The target was odorant binding protein C19 from Tenebrionidae.

Target sequence: MSKTVFIFVIFFYLDFYATGDESVYLSNHEACVKLSGVDETLLETIYEGDVFEDMKFKTYIHCFFKKSGFQDENGVMHFDAIKSSFHKDFSQTENIDKTITECEEKKLNGESALETAFLHFKCFMGEL

Starting minibinder sequence: SIEEIEEKIKKLIENVKTMKDLVEILQLAKELKEKASEDDEEVKELIKEVKEFMKKNSPKYPFLAIYIKQIL

All structures and binding outcomes described here were predicted by computation, and none was measured.

Round 1 introduced F63E and Q70E into helix 4 of the starting design, the initial reference. The variant was predicted to bind less tightly. Binder Phe63 had packed against target Tyr25 and Phe86, while binder Gln70 had hydrogen-bonded to target Asn95, Thr99 and the Phe124 backbone. Burying carboxylates near these largely nonpolar surfaces was probably costly, but the variant could not be placed reliably on the target, and neither mutation was tested alone.

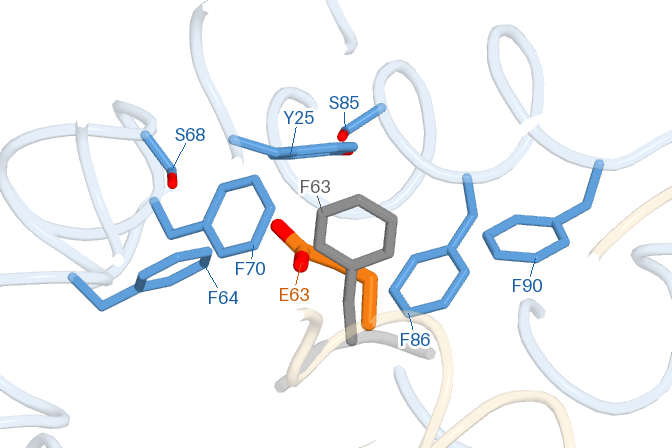
F63E near target Tyr25 and Phe86, with the old side chain in gray, the new one in orange and target residues in blue. Only one of the repeated predictions is pictured each time, with dashes for its possible hydrogen bonds; some don't hold up in repeat predictions, and the text doesn't count them.

Round 2 tested Y61M in the binder loop before helix 4. Predicted binding became neither stronger nor weaker. Methionine kept the tyrosine's contact with target Tyr25 and also reached His29, while binder Lys60 lost its packing on target Leu26 and His29. A flexible hydrophobic chain apparently could stand in for the ring, and the reference was unchanged.

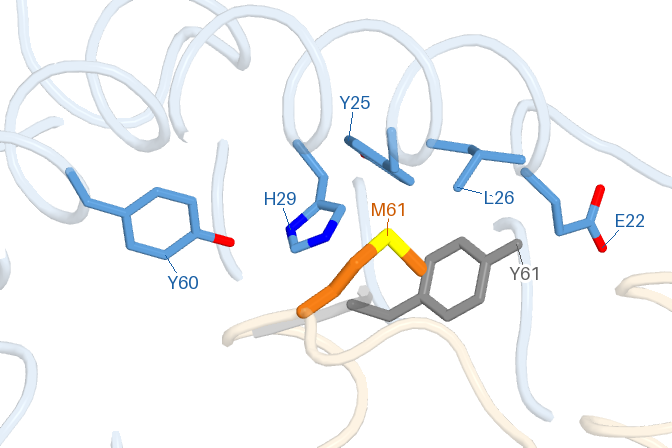
Y61M with target Tyr25, Leu26 and His29.

Round 3 placed K30Y in helix 2. The variant bound far more strongly than the reference in the prediction. Binder Lys30 had hydrogen-bonded to target Gln92, whereas the tyrosine packed against that residue, as binder Gln27 now also did. A broad ring may have covered the target loop better than a mobile lysine, whose exposed hydrogen bond competed with water. K30Y was carried forward.

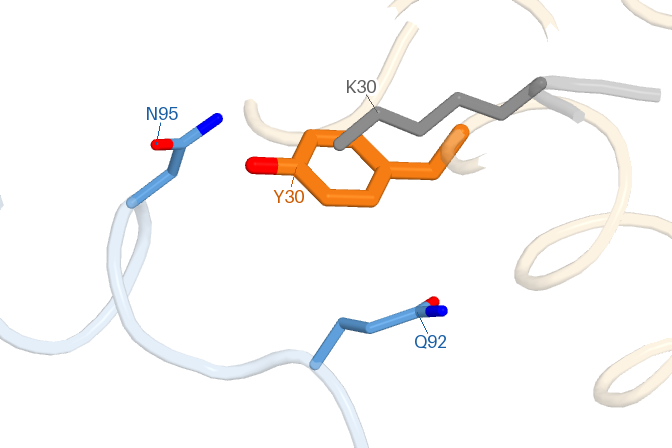
K30Y with target Gln92 and Asn95.

Round 4 combined E31T in helix 2 with I66M in helix 4. The variant was a weaker predicted binder and was discarded. Binder Thr31 hydrogen-bonded to target Gln92, which the glutamate had only grazed, and Met66 retained the isoleucine's contacts with target Phe86, Phe121, Phe124 and Met125. These contacts did not explain the decline. Threonine's lower helix propensity or methionine's flexibility may have contributed.

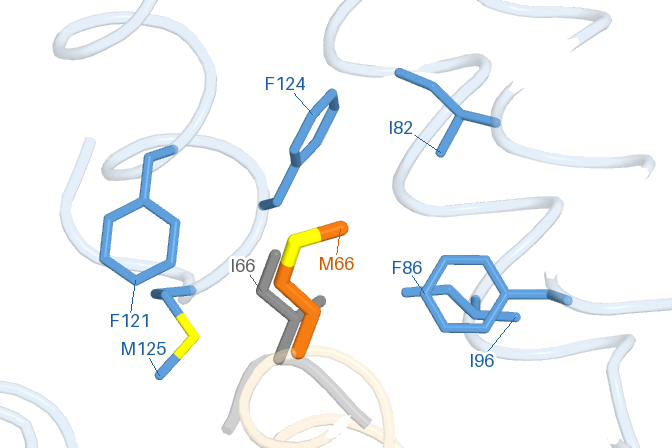
I66M among target Phe86, Phe121, Phe124 and Met125.

Round 5 made two mutations in helix 2, M19Y and Q27E. Together they were expected to tighten binding. Binder Met19 had touched only target Glu22; the tyrosine kept that contact and added packing and a hydrogen bond with Asp89. Binder Glu27 preserved the glutamine's hydrogen bond to target Ser91, packed on Phe90 and bonded to the backbone of Ser91 and Gln92. Carboxylates accept hydrogen bonds well from backbone amides, which plausibly suited this loop. Their separate contributions were unresolved, and both mutations entered the reference.

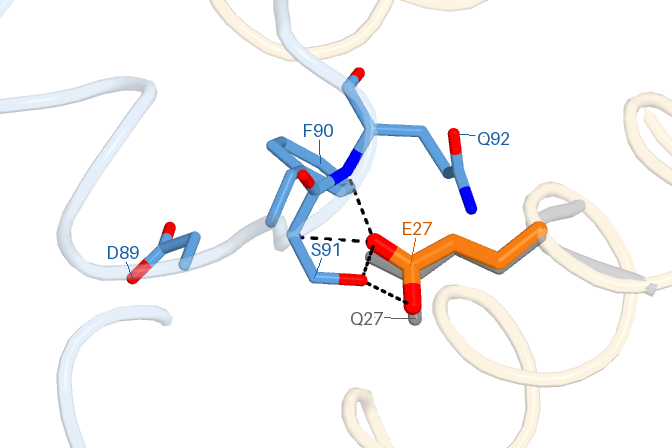
Q27E beside target Phe90, Ser91 and Gln92.

Round 6 tested E27W. The mutation made predicted binding much weaker. Binder Trp27 packed on target Gln92 but lost all the glutamate's hydrogen bonds and its packing on Phe90 and Ser91. This suggested that the loop needed a hydrogen-bond acceptor here more than additional bulk, and Glu27 was retained.

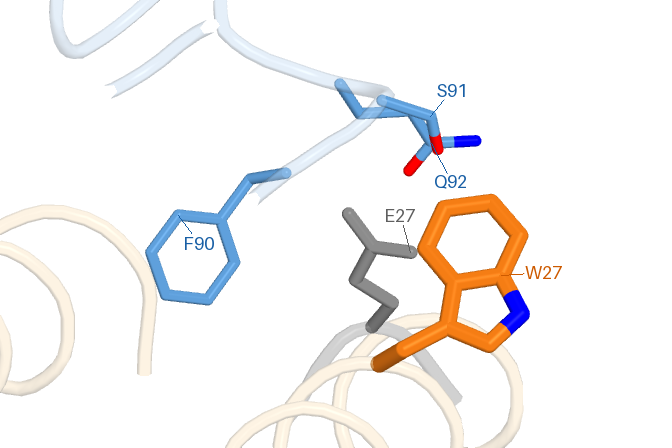
E27W beside target Phe90, Ser91 and Gln92.

Round 7 shortened two binder side chains through E27D and I66V. The modelled variant bound less strongly and was not kept. Asp27 still hydrogen-bonded to target Ser91 but no longer to the Gln92 backbone. Val66 touched the same target residues as isoleucine, while binder Phe63 shifted away from target Tyr25. Shorter reach at position 27 or looser filling at position 66 could have been responsible.

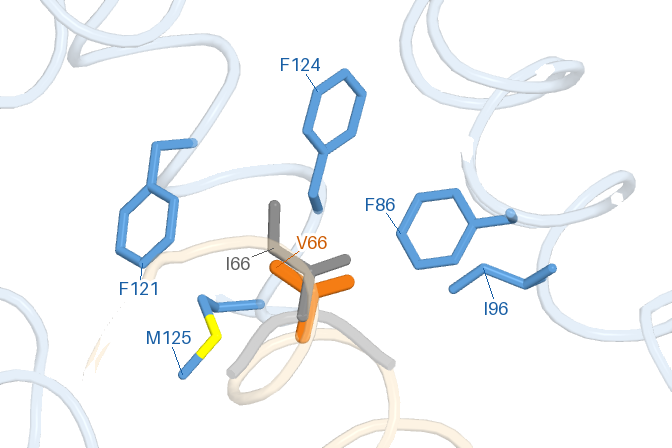
I66V among target Phe86, Phe121, Phe124 and Met125.

Round 8 paired F63Y with Y67N in helix 4. The result was a far weaker predicted binder, and the pair was rejected. Binder Tyr63 kept the phenylalanine's contacts and added hydrogen bonds to target Asp89 and the backbone of Ser85 and Phe86. Binder Asn67 remained against target Phe86 and Phe90 but lost the tyrosine's bond to the Gln92 backbone. The added hydroxyl may have crowded the pocket at position 63, or the small, polar asparagine may have covered the target's rings poorly.

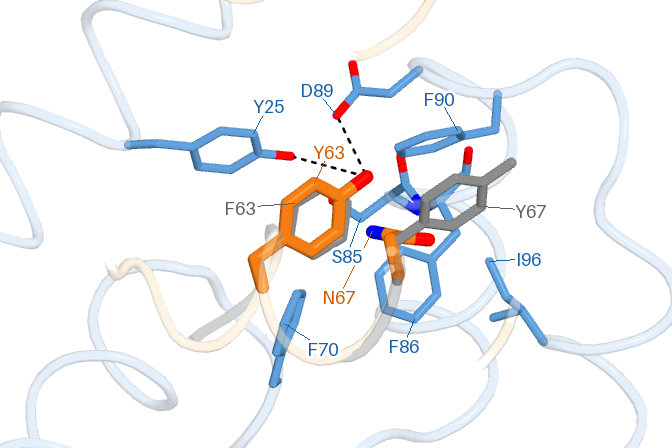
F63Y and Y67N with target Tyr25, Ser85, Phe86, Asp89 and Phe90.

Round 9 examined Y67M. This variant was expected to bind about as tightly as the reference, which stayed in place. Binder Met67 also lacked the bond to the target Gln92 backbone, yet it packed on Phe86 and Phe90 and reached Ile96. That hydrogen bond therefore appeared dispensable when a sizeable hydrophobic side chain occupied the position.

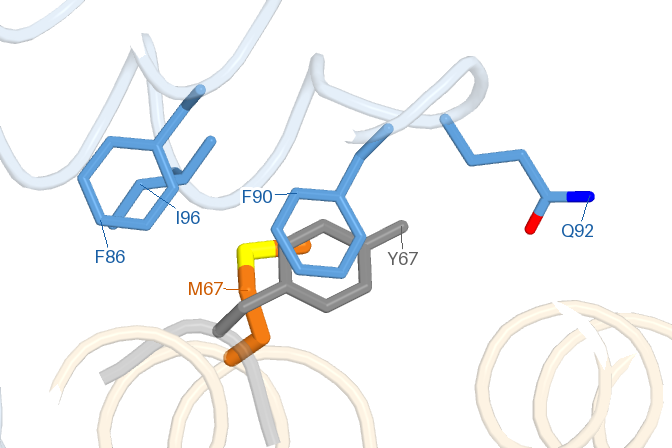
Y67M with target Phe86, Phe90, Gln92 and Ile96.

Round 10 introduced Q70I and I71N at the end of helix 4. The pair strengthened predicted binding. Binder Ile70 gave up the glutamine's hydrogen bonds to target Thr99 and the Phe124 backbone, and packed on Asn95, Ile96 and Thr99. Binder Asn71 hydrogen-bonded to target Asn95, which Ile71 had scarcely contacted. The exchange plausibly matched a nonpolar side chain to Ile96 and an amide to Asn95. Both mutations were adopted, although neither could be credited individually.

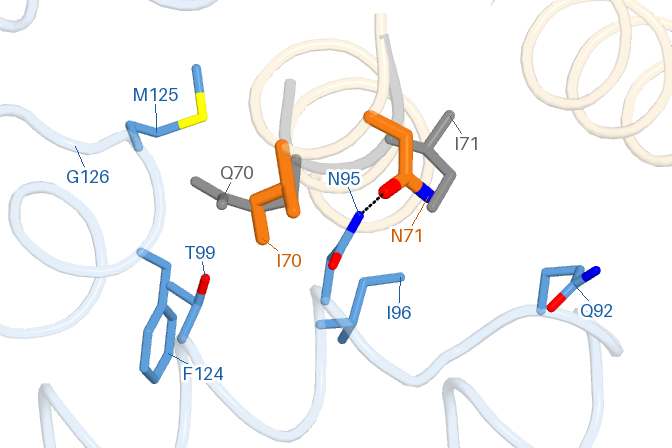
Q70I and I71N with target Asn95, Ile96, Thr99 and Phe124.

Round 11 altered the start of helix 4 with P62G and L64K. In the prediction, the variant bound far less strongly, and it was dropped. Binder Pro62 had packed on target Ile61, Phe64 and Phe121, whereas glycine only brushed Tyr47. Binder Lys64, replacing a leucine in marginal contact with target Phe90, packed on that ring and formed a salt bridge with Asp89. The new contacts probably could not offset the loss of proline's packing and rigidity, although the lysine may have carried its own cost.

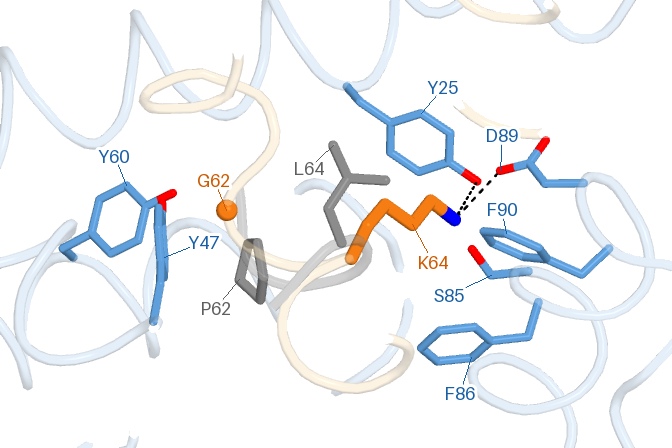
P62G and L64K with target Tyr47, Tyr60, Asp89 and Phe90.

Round 12 replaced two binder tyrosines through Y61N and Y67K. The variant was a weaker predicted binder, leaving the reference unchanged. Tyr61 had packed on target His29 and Phe64 in the reference model, but asparagine made only glancing contact with Tyr25. Lys67 kept the packing on target Phe90 and Ile96 and bonded to the Gln92 backbone. Methionine had been tolerated at each position, so reduced hydrophobic cover at one or both was a reasonable explanation.

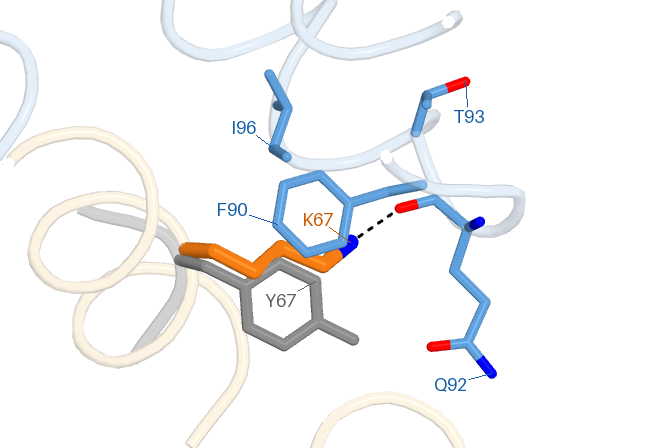
Y67K with target Phe90, Gln92 and Ile96.

Round 13 tested T18L in the binder loop before helix 2. Binding was expected to remain about the same. Neither threonine nor leucine made a persistent contact with the target, so the added hydrophobic surface apparently had no partner. Thr18 was retained.

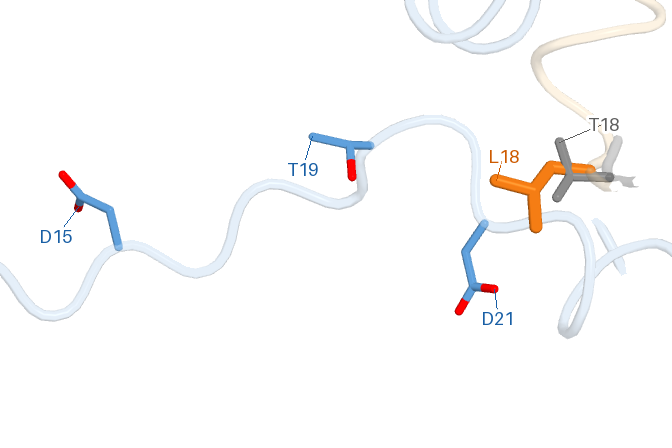
T18L with target Asp15, Thr19 and Asp21.

Round 14 made the helix 2 mutation V23M. It weakened predicted binding and was not adopted. Both side chains packed on target Phe90, and binder Ser58, Pro59 and Lys60 gained contacts with target Tyr47, so the contacts offered no clear explanation. Compact valine may simply have fitted against the ring better than the longer, more flexible methionine.

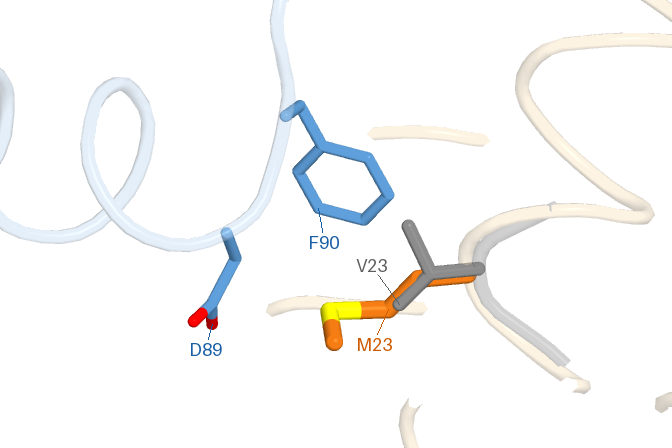
V23M beside target Asp89 and Phe90.

Round 15 examined F63H in helix 4. The variant was computed to bind more strongly. Binder His63 kept the packing on target Tyr25 and Phe86 but lost that on Phe64, Phe70 and Ser85. Binder Val23 gained contact with target Asp89, while binder Glu27 lost its bond to the Gln92 backbone. The contacts alone did not account for the gain. A smaller, more polar ring may have suited a pocket bordered by target Ser85 and Asp89, consistent with possible crowding by tyrosine in round 8. F63H joined the reference.

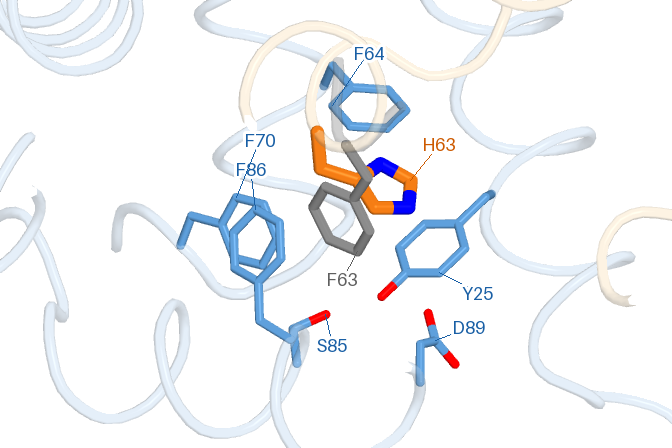
F63H with target Tyr25, Phe64, Phe70, Ser85, Phe86 and Asp89.

Round 16 combined L26R in helix 2 with P62A in helix 4. This variant was a much weaker predicted binder and was set aside. Binder Leu26 had packed on target Phe90, whereas arginine found no stable partner. Binder Ala62 touched target Phe64 and Phe121 and made a backbone hydrogen bond to Tyr47, but lost the proline's packing on Tyr47, Tyr60 and Ile61. Lost hydrophobic contact at either site could have explained the decline.

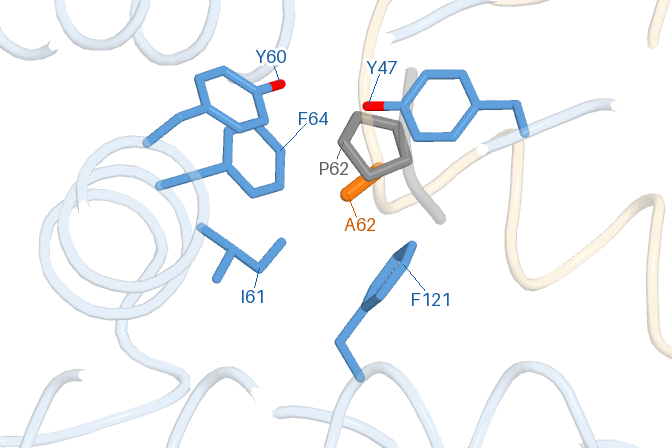
P62A with target Tyr47, Tyr60, Ile61, Phe64 and Phe121.

The best design was the round 15 variant, carrying M19Y, Q27E, K30Y, F63H, Q70I and I71N. Its interface was modelled with confidence, and its predicted binding was far stronger than that of the starting design.

Final sequence: SIEEIEEKIKKLIENVKTYKDLVEILELAYELKEKASEDDEEVKELIKEVKEFMKKNSPKYPHLAIYIKINL

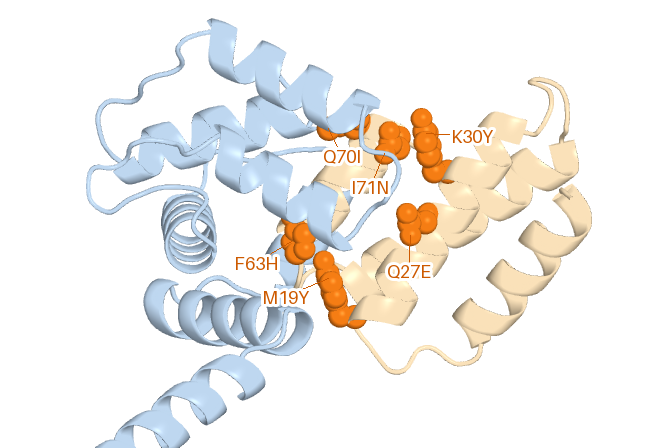
The final complex, with the target in pale blue, the binder in pale orange and side chains differing from the start as orange spheres.

Overall, the predictions favored a binder whose helix 4 filled the target's aromatic surface with closely fitting side chains. The preferred residues were Pro62 against target Tyr47, Tyr60, Ile61 and Phe64, a small His63 ring against Tyr25 and Phe86, and Ile66 among Phe86, Phe121, Phe124 and Met125. Binder positions 61 and 67 accepted tyrosine or methionine, and the Ile70 and Asn71 pair suited the region around target Asn95 and Ile96.

On helix 2, the predictions favored Val23 and Leu26 against target Phe90, Glu27 as an acceptor for Ser91, and Tyr19 beside Glu22 and Asp89. Tyr30 against target Gln92 gave the largest isolated gain. They disfavored tryptophan at binder position 27 and methionine at 23. Variants that replaced Pro62 or put charged or small polar residues at hydrophobic contacts also fared worse, although that evidence came from paired mutations. Extra hydrogen bonds or a new salt bridge did not by themselves ensure stronger predicted binding.